# Mutating a nanobody against an MmcQ/YjbR family protein

The target, a predicted DNA-binding protein of the MmcQ/YjbR family from Nocardiopsis flavescens, or possibly one domain of it: MKPTRFIDAALWFPEAVETEPFGPGTLVYKVCDRMFALLWAGDDPAANLKCDPLHALELRDRFTGVTPGYHMNKDHWNTVALDGTVPGDEVLEMLRDSYVLVARGLRRADRERVLAVLGDDLPESG

The starting nanobody: QVQLVESGGGLVQPGRSLRLSCAASGYDLDGFEIAWYRQAPGKQRELVASIDDDDKTTYADSVKGRFTISRDNGKNTVYLQMNSLKPEDTAVYYCNVAFMDYWGQGTQVTVSS

Predicted starting complex, target first:
Amino acid sequence: MKPTRFIDAALWFPEAVETEPFGPGTLVYKVCDRMFALLWAGDDPAANLKCDPLHALELRDRFTGVTPGYHMNKDHWNTVALDGTVPGDEVLEMLRDSYVLVARGLRRADRERVLAVLGDDLPESG
Amino acid sequence: QVQLVESGGGLVQPGRSLRLSCAASGYDLDGFEIAWYRQAPGKQRELVASIDDDDKTTYADSVKGRFTISRDNGKNTVYLQMNSLKPEDTAVYYCNVAFMDYWGQGTQVTVSS
Repeated sequence: MKPTRFIDAALWFPEAVETEPFGPGTLVYKVCDRMFALLWAGDDPAANLKCDPLHALELRDRFTGVTPGYHMNKDHWNTVALDGTVPGDEVLEMLRDSYVLVARGLRRADRERVLAVLGDDLPESG
Repeated sequence: QVQLVESGGGLVQPGRSLRLSCAASGYDLDGFEIAWYRQAPGKQRELVASIDDDDKTTYADSVKGRFTISRDNGKNTVYLQMNSLKPEDTAVYYCNVAFMDYWGQGTQVTVSS
């Protein structure tokens, strides 16, 4: 998946905000001030995505492009290479899963609002 | 851009304790691994301790059992409790997040008789 496709997909989610807390080159995507994705958009692009711990282990076993979260909690985060070794549709599902996991930890009003807007949709599903 | 400010250093006698603070501003670092480094004169900067969002920690062998890293996300702050200080702990101490390619001023720790 190209970094530009990932950026468009991350910003598609309800109330998604892009930030650059460390300067250019590292993009952090948040919902209600909680990070749901981090993107290195330069050479060898990759993303950190939140994941259920057992599913994270399964994804690392299925895809060589999925590794323990770089400088994140390795039980709850994966690093996903954006080099084509992980199919684009799989990346979009992982991104949605990350967003939903983070949204479930929000205060009730915020959680209910954003999940109601999201529904069952994926990025690019139109 | 996030800023990290180190404080709490000083001159102390061997065997004494210090507590360093790393205050973040401009961004909430909840969810990030944060680490303490140190640099003695003429040496390369070395990792001392790290802590992730779930309080999982790592320590350099030279400080294990003497130093404790902790975090308070409500204050956007990370701490380094340094017990049983030795002269070889003398250094400038820095905190950092791996995605930062810049460093703060640090805080000087000097352990001397």

The site on the target combines strand residues, including Thr19, Lys30, Arg34, Met35, Leu38, Trp40 and Lys50, with loops carrying Pro21, Phe22 and the stretch from Tyr70 to His76. Every structure and binding outcome here is computed rather than measured.

Numbering is sequential along each chain and follows no antibody scheme. Mutations are always in the nanobody, and each step is compared with the template, the best design so far.

## 1. p.Phe32Tyr and p.Val97Ile

Phe32 in CDR1 lies against the target's Phe22, Met35 and Leu38, and Val97 in CDR3 also meets Phe22. The variant is a much poorer predicted binder. It has no reliable placement on the target. A hydroxyl may suit this greasy patch badly, or the larger isoleucine may crowd it.

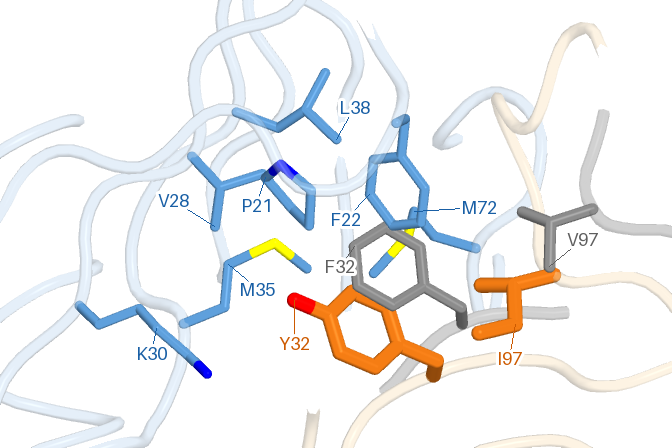
p.Phe32Tyr and p.Val97Ile near target Phe22, Met35 and Leu38, with old side chains gray, new ones orange and target residues blue. The close-ups each come from a single predicted structure, whose polar contacts are dashed; a bond that most other predictions lack is treated as absent in the text.

## 2. p.Tyr27Leu and p.Asp52Phe

Tyr27 in CDR1 hydrogen-bonds to target Thr19 and rests on Pro21 and Lys30, while Asp52 in CDR2 hydrogen-bonds to Asn73. Together the mutations give a poorer predicted binder. Leu27 contacts Phe22 instead, and Phe52 lies against Met72 and Asn73. Neither side chain can hydrogen-bond, and the new packing apparently fails to compensate.

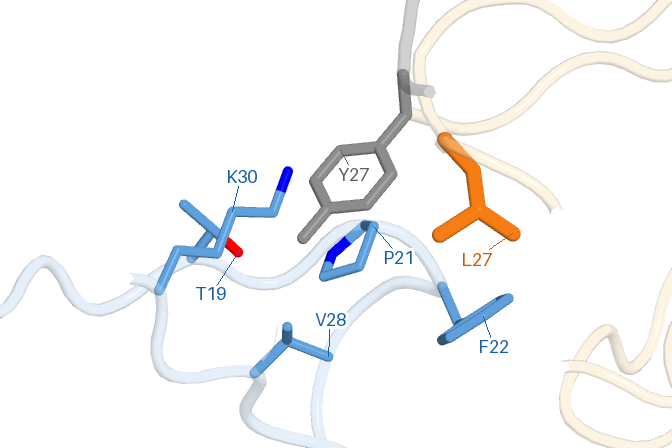
p.Tyr27Leu with target Thr19, Pro21, Phe22 and Lys30.

## 3. p.Tyr27Gly and p.Lys56Leu

This step removes the Tyr27 side chain from target Thr19, Pro21 and Lys30, and replaces CDR2's Lys56, which forms a salt bridge with Asp75. The result is a poorer predicted binder, whose position is uncertain. Losing either the ring or the charge could be responsible.

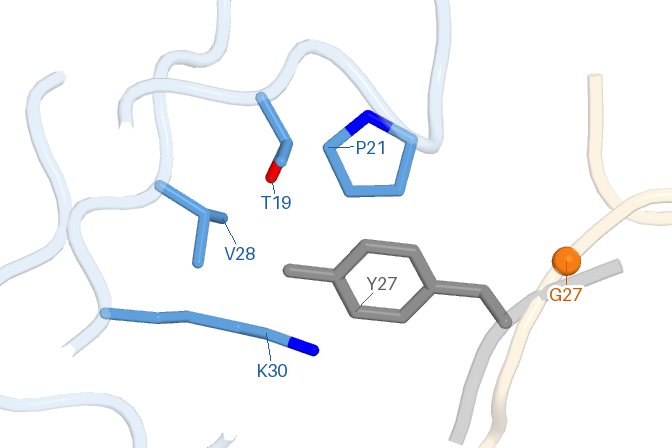
p.Tyr27Gly beside target Thr19, Pro21 and Lys30.

## 4. p.Asp52Ser and p.Met100Leu

Asp52 bonds to target Asn73, and Met100 in CDR3 leans on Phe22. This pair makes a much poorer predicted binder. No dependable complex emerges, so I can only suggest that serine is too short for Asn73 or that leucine's shape fits badly.

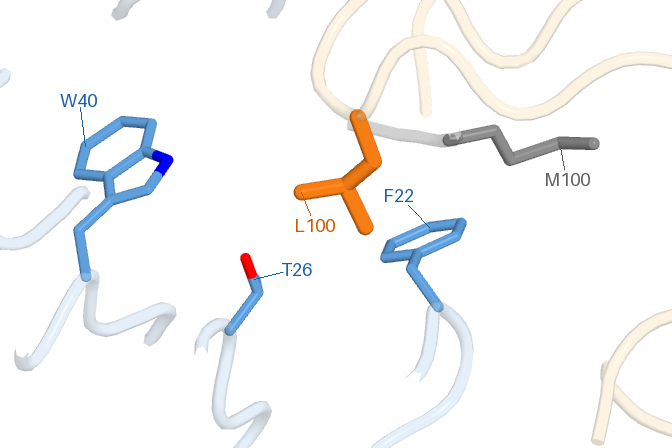
p.Met100Leu near target Phe22, Thr26 and Trp40, with the variant laid onto the template's pose.

## 5. p.Phe32Tyr and p.Phe99Leu

Phe32 covers target Phe22, Met35 and Leu38, while Phe99 in CDR3 spans Phe22, Leu38, Trp40, Tyr70 and His71. The design is a much poorer predicted binder and cannot be placed with confidence. Sharing p.Phe32Tyr with step 1 casts suspicion on the hydroxyl, though it is never tested alone.

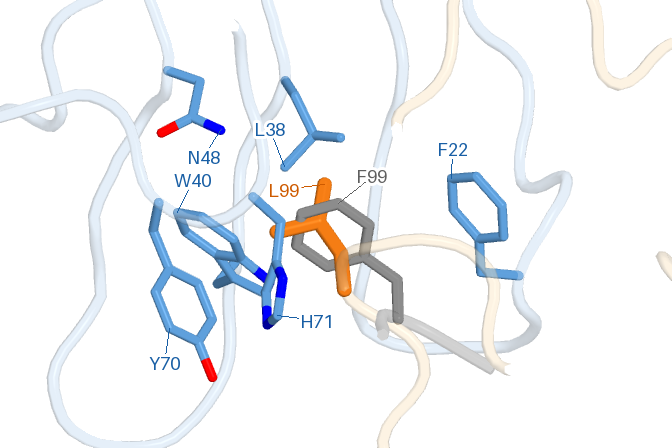
p.Phe99Leu among target Phe22, Leu38, Trp40, Tyr70 and His71.

## 6. p.Asp54Tyr and p.Met100Val

Asp54 in CDR2 only grazes target Asn73 and His76, and Met100 rests on Phe22. The variant is a better predicted binder and becomes the template. Tyr54 lies against Asn73 and His76 and hydrogen-bonds to Lys50, while Val100 keeps the Phe22 contact. The salt bridge from the nanobody's Lys56 to Asp75 disappears. Tyrosine's longer reach plausibly explains the gain, but valine may contribute.

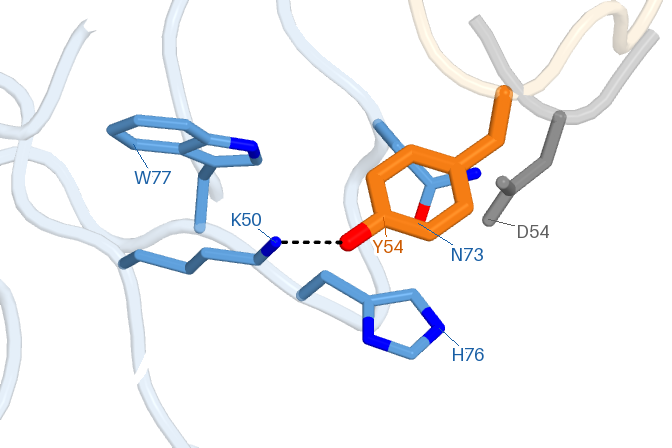
p.Asp54Tyr with target Lys50, Asn73 and His76.

## 7. p.Leu29Ser and p.Tyr54Gln

Leu29 in CDR1 sits on target Phe22, and Tyr54 engages Lys50, Asn73 and His76. Replacing both yields a much poorer predicted binder. Ser29 makes no lasting contact, Gln54 just brushes Asn73, and the nanobody's Tyr27 leaves Thr19 and Pro21. These polar replacements probably give up too much packing.

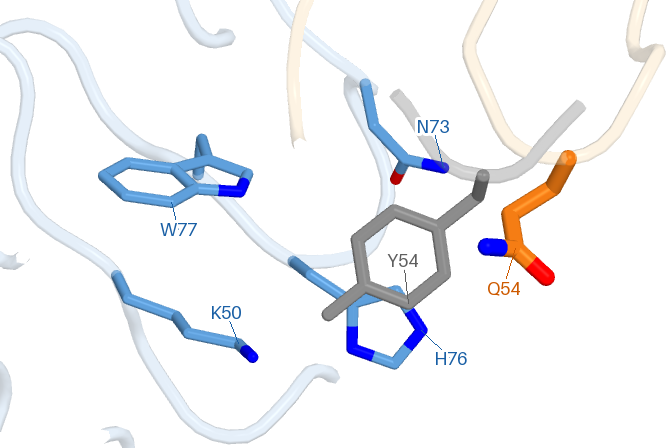
p.Tyr54Gln near target Lys50, Asn73 and His76.

## 8. p.Phe32Ile and p.Asp53Tyr

In this template Phe32 touches target Phe22, Val28 and Met35, while Asp53 in CDR2 hydrogen-bonds to Trp77 and the Asn73 backbone. A much poorer predicted binder results, with no trustworthy binding mode. Isoleucine lacks the flat ring and tyrosine replaces a compact hydrogen-bond acceptor, so either may be at fault.

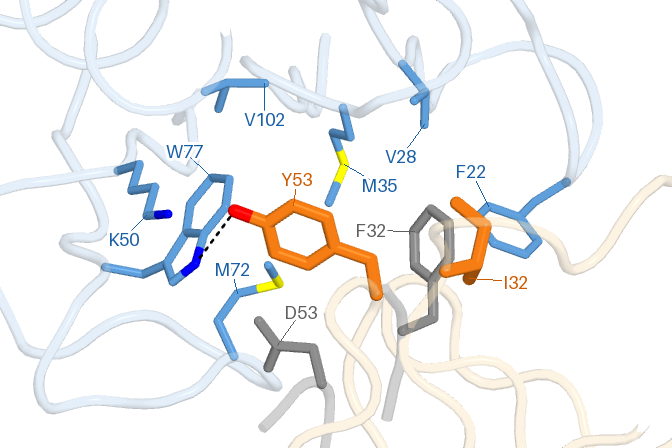
p.Phe32Ile and p.Asp53Tyr with target Phe22, Val28, Met35 and Trp77.

## 9. p.Tyr54Asn and p.Phe99His

Tyr54 bonds to target Lys50, and Phe99 contacts Phe22, Leu38, Trp40 and His71. This combination is a much poorer predicted binder. The nanobody shifts, leaving Asn54 only fleeting contact with Arg34 and Lys50. His99 moves against Met35 and Met72, with a backbone-mediated hydrogen bond to Asn48. As in step 7, losing the Tyr54 ring may be part of the cost.

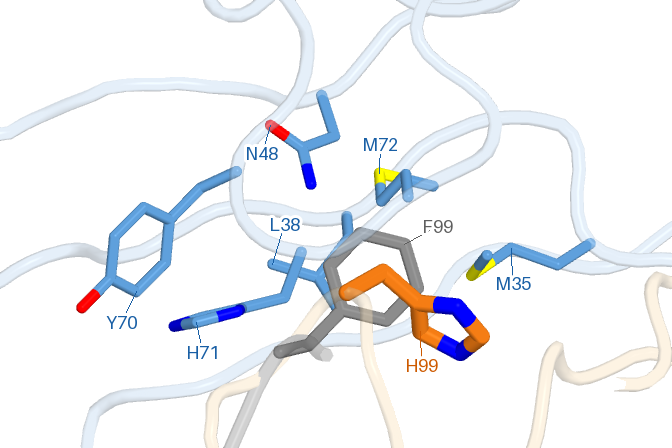
p.Phe99His near target Met35, Asn48 and Met72, with the old binder laid onto the new pose.

## 10. p.Leu29Met and p.Phe99Thr

Both Leu29 and Phe99 touch target Phe22, and Phe99 extends to Leu38, Trp40 and His71. The mutations produce a better predicted binder, which is the new template. Met29 stays on Phe22, while Thr99 retains Leu38 and Trp40 and hydrogen-bonds to the His71 backbone. The nanobody's Tyr102 now meets Phe22 too. Threonine seems suited to a spot offering both nonpolar surface and a backbone partner, although its effect cannot be separated from methionine's.

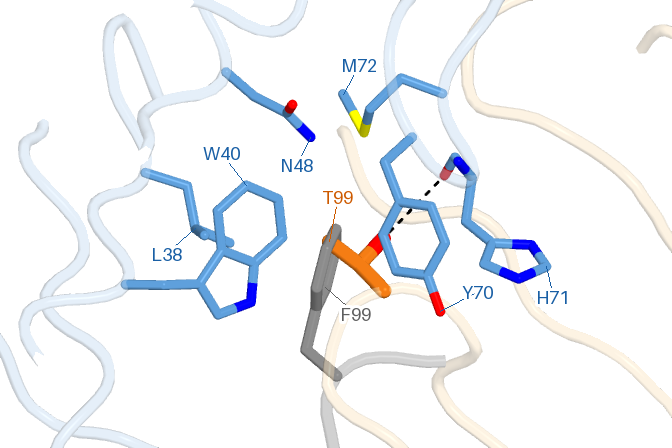
p.Phe99Thr with target Leu38, Trp40 and His71, with the old binder laid onto the new pose.

## 11. p.Met29Ala and p.Thr99Ile

Met29 lies on target Phe22, and Thr99 combines packing with its bond to the His71 backbone. The variant is a poorer predicted binder. Ala29 has no steady partner, and Ile99 contacts Leu38, Trp40, His71 and Met72 without the hydrogen bond. Alanine, like serine, is probably too short for Phe22, and the missing hydroxyl at 99 may add to the loss.

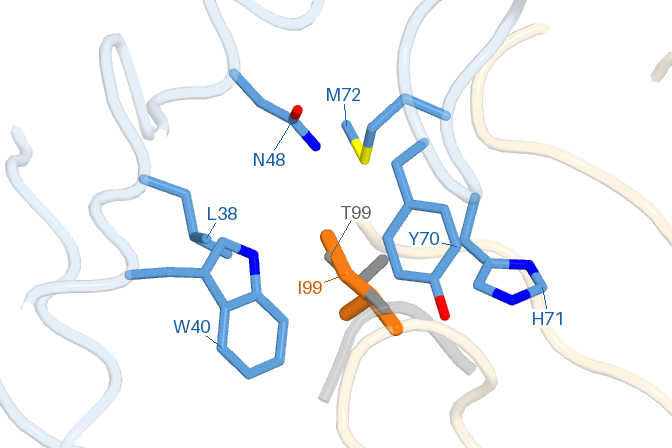
p.Thr99Ile among target Leu38, Trp40, His71 and Met72.

## 12. p.Tyr27Met and p.Thr99Leu

Tyr27 hydrogen-bonds to target Thr19 beside Pro21 and Lys30, and Thr99 bonds to the His71 backbone. Changing them gives a much poorer predicted binder. Met27 turns to Phe22, which the nanobody's Met29 no longer touches, and Leu99 packs as isoleucine did. Again, nonpolar contact seems an inadequate substitute for hydrogen bonding.

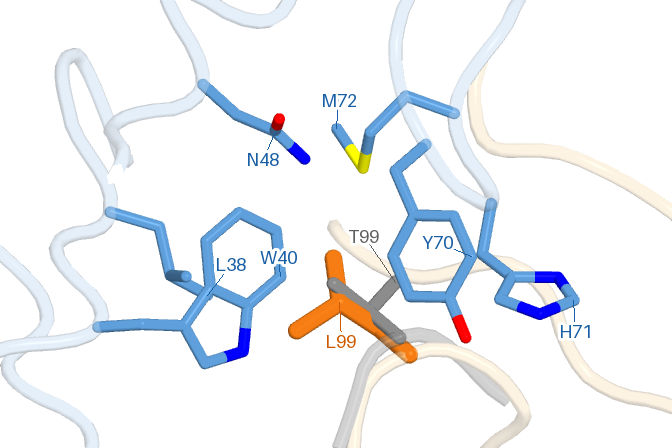
p.Thr99Leu with target Leu38, Trp40, His71 and Met72.

## 13. p.Asp30Glu and p.Thr99Asp

Asp30 in CDR1 has no regular partner, whereas Thr99 sits against target Leu38, Trp40 and the His71 backbone. The outcome is a much poorer predicted binder, without a credible pose. Burying a carboxylate beside Leu38 and Trp40 is my likelier explanation, since the mutation at 30 is conservative.

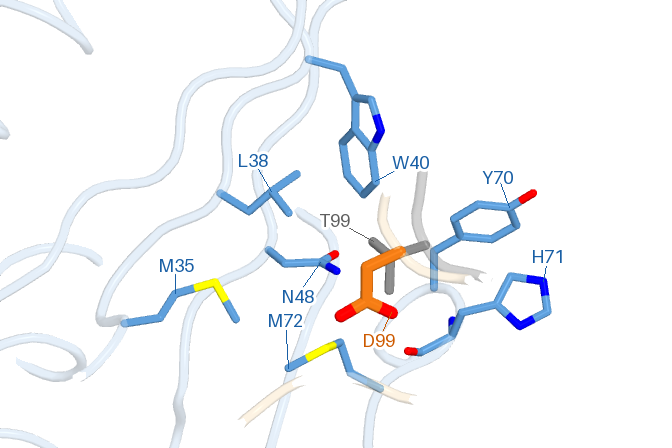
p.Thr99Asp near target Leu38, Trp40 and His71, with the variant laid onto the template's pose.

## 14. p.Asp30Arg and p.Gly31Asp

Asp30 makes no stable contact, and its CDR1 neighbor Gly31 scarcely reaches target Met35 and Met72. This design is a better predicted binder and takes over as template. Asp31 forms a salt bridge with Arg34 and hydrogen-bonds to the Met35 backbone, while Arg30 lies against Arg34. The nanobody's Tyr27 loses its Thr19 bond. Moving the negative charge along the loop appears to bring it within reach of Arg34, though the credit belongs to the pair.

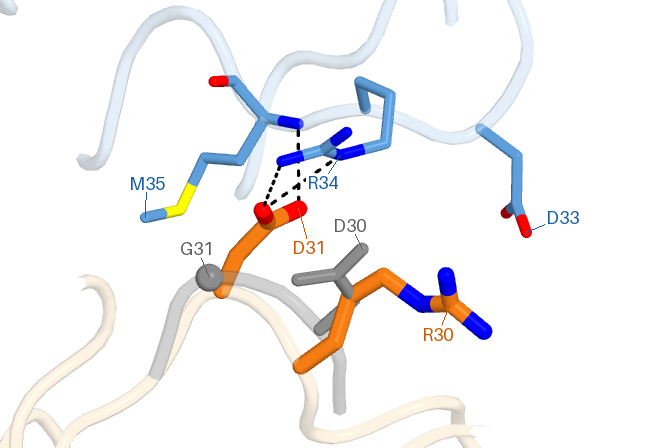
p.Asp30Arg and p.Gly31Asp beside target Asp33, Arg34 and Met35.

## 15. p.Asp52Tyr and p.Asp53Ser

Asp52 hydrogen-bonds to target Asn73, and Asp53 to Trp77 and the Asn73 backbone. Without them the nanobody is a poorer predicted binder. Tyr52 spreads over Met72, Asn73 and Lys74, Ser53 hardly reaches Asn73, and the salt bridge from Asp31 to target Arg34 goes. This loop seems to reward well-placed acceptors more than bulk.

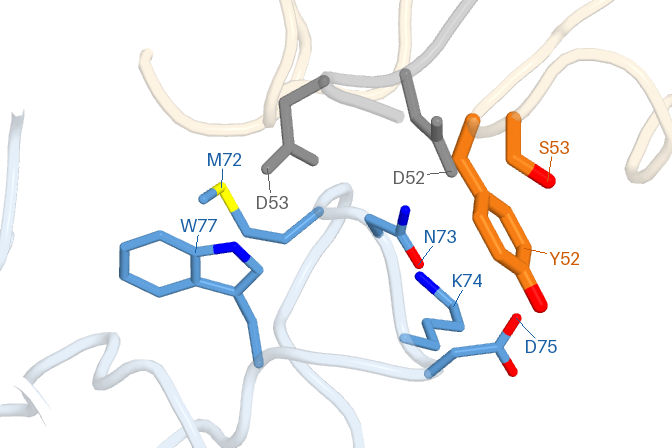
p.Asp52Tyr and p.Asp53Ser with target Met72, Asn73, Lys74 and Trp77.

## 16. p.Phe32Trp and p.Asp52Gln

Phe32 now rests on target Phe22 and Met35, and Asp52 still bonds to Asn73. The pair gives a much poorer predicted binder. Trp32 adds Val28 and Leu38, and Gln52 bonds to the Met72 backbone instead, so the new contacts alone do not explain the drop. The larger residues may unsettle their neighbors, since the nanobody's Tyr54 leaves Asn73 and its Thr99 leaves Met72.

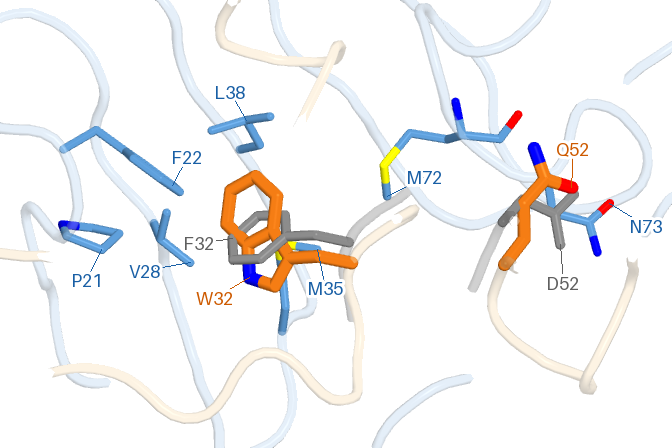
p.Phe32Trp and p.Asp52Gln with target Phe22, Val28, Met35, Leu38, Met72 and Asn73.

## 17. p.Tyr27Lys and p.Thr99Leu

Here Tyr27 lies on target Pro21 and hydrogen-bonds to Lys30, while Thr99 touches Met72 and bonds to the His71 backbone. The variant is a poorer predicted binder. Lys27 gains a salt bridge with Asp33, but Leu99 offers only packing, and the nanobody's Met29 slips off Phe22. The new charge pair apparently cannot repay the lost contacts.

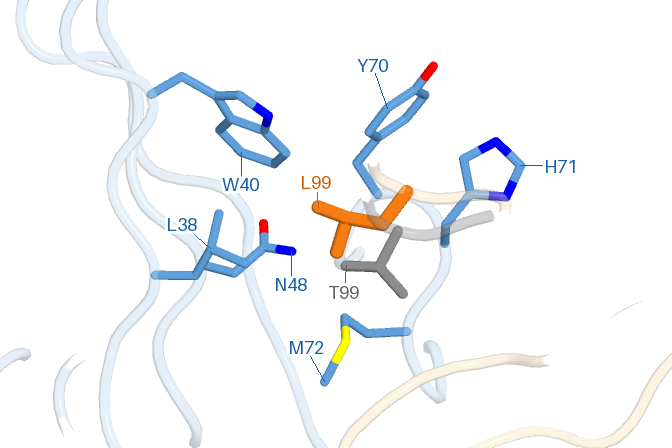
p.Thr99Leu against target Leu38, Trp40, His71 and Met72.

## What this target wants from a binder

The best design comes from step 14 and carries p.Leu29Met, p.Asp30Arg, p.Gly31Asp, p.Asp54Tyr, p.Phe99Thr and p.Met100Val. It is a much better predicted binder than the starting nanobody, with a confidently modelled interface.

Its sequence: QVQLVESGGGLVQPGRSLRLSCAASGYDMRDFEIAWYRQAPGKQRELVASIDDYDKTTYADSVKGRFTISRDNGKNTVYLQMNSLKPEDTAVYYCNVATVDYWGQGTQVTVSS

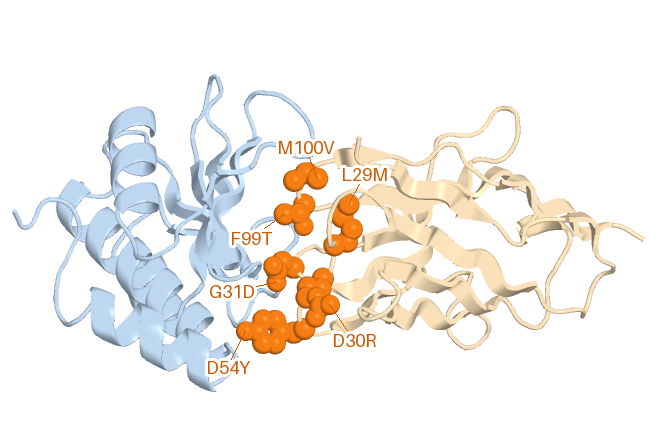
The final complex, with the target pale blue, the binder pale orange and side chains that differ from the start as orange spheres.

Because mutations came in pairs, each positional preference is an inference. The predictions favor a hydrophobic cluster around target Phe22, supplied by the nanobody's Val2, Met29, Phe32, Val100 and Tyr102. Position 29 appears to need a long nonpolar side chain, and position 32 phenylalanine in particular.

Around that cluster they favor precisely placed polar groups. On the nanobody, that means Tyr27 for target Pro21 and Lys30, Asp31 with Arg30 beside it for Arg34 and Met35, and Thr99 for the His71 backbone. In CDR2, Asp52 and Asp53 accept hydrogen bonds around target Asn73 and Trp77, and Tyr54 reaches Lys50 and His76.

The predictions argue against shortening residue 29, removing the rings at 27, 32 or 54, enlarging residue 32, putting a carboxylate at 99, or trading the hydrogen bonds at 52, 53 and 99 for extra bulk.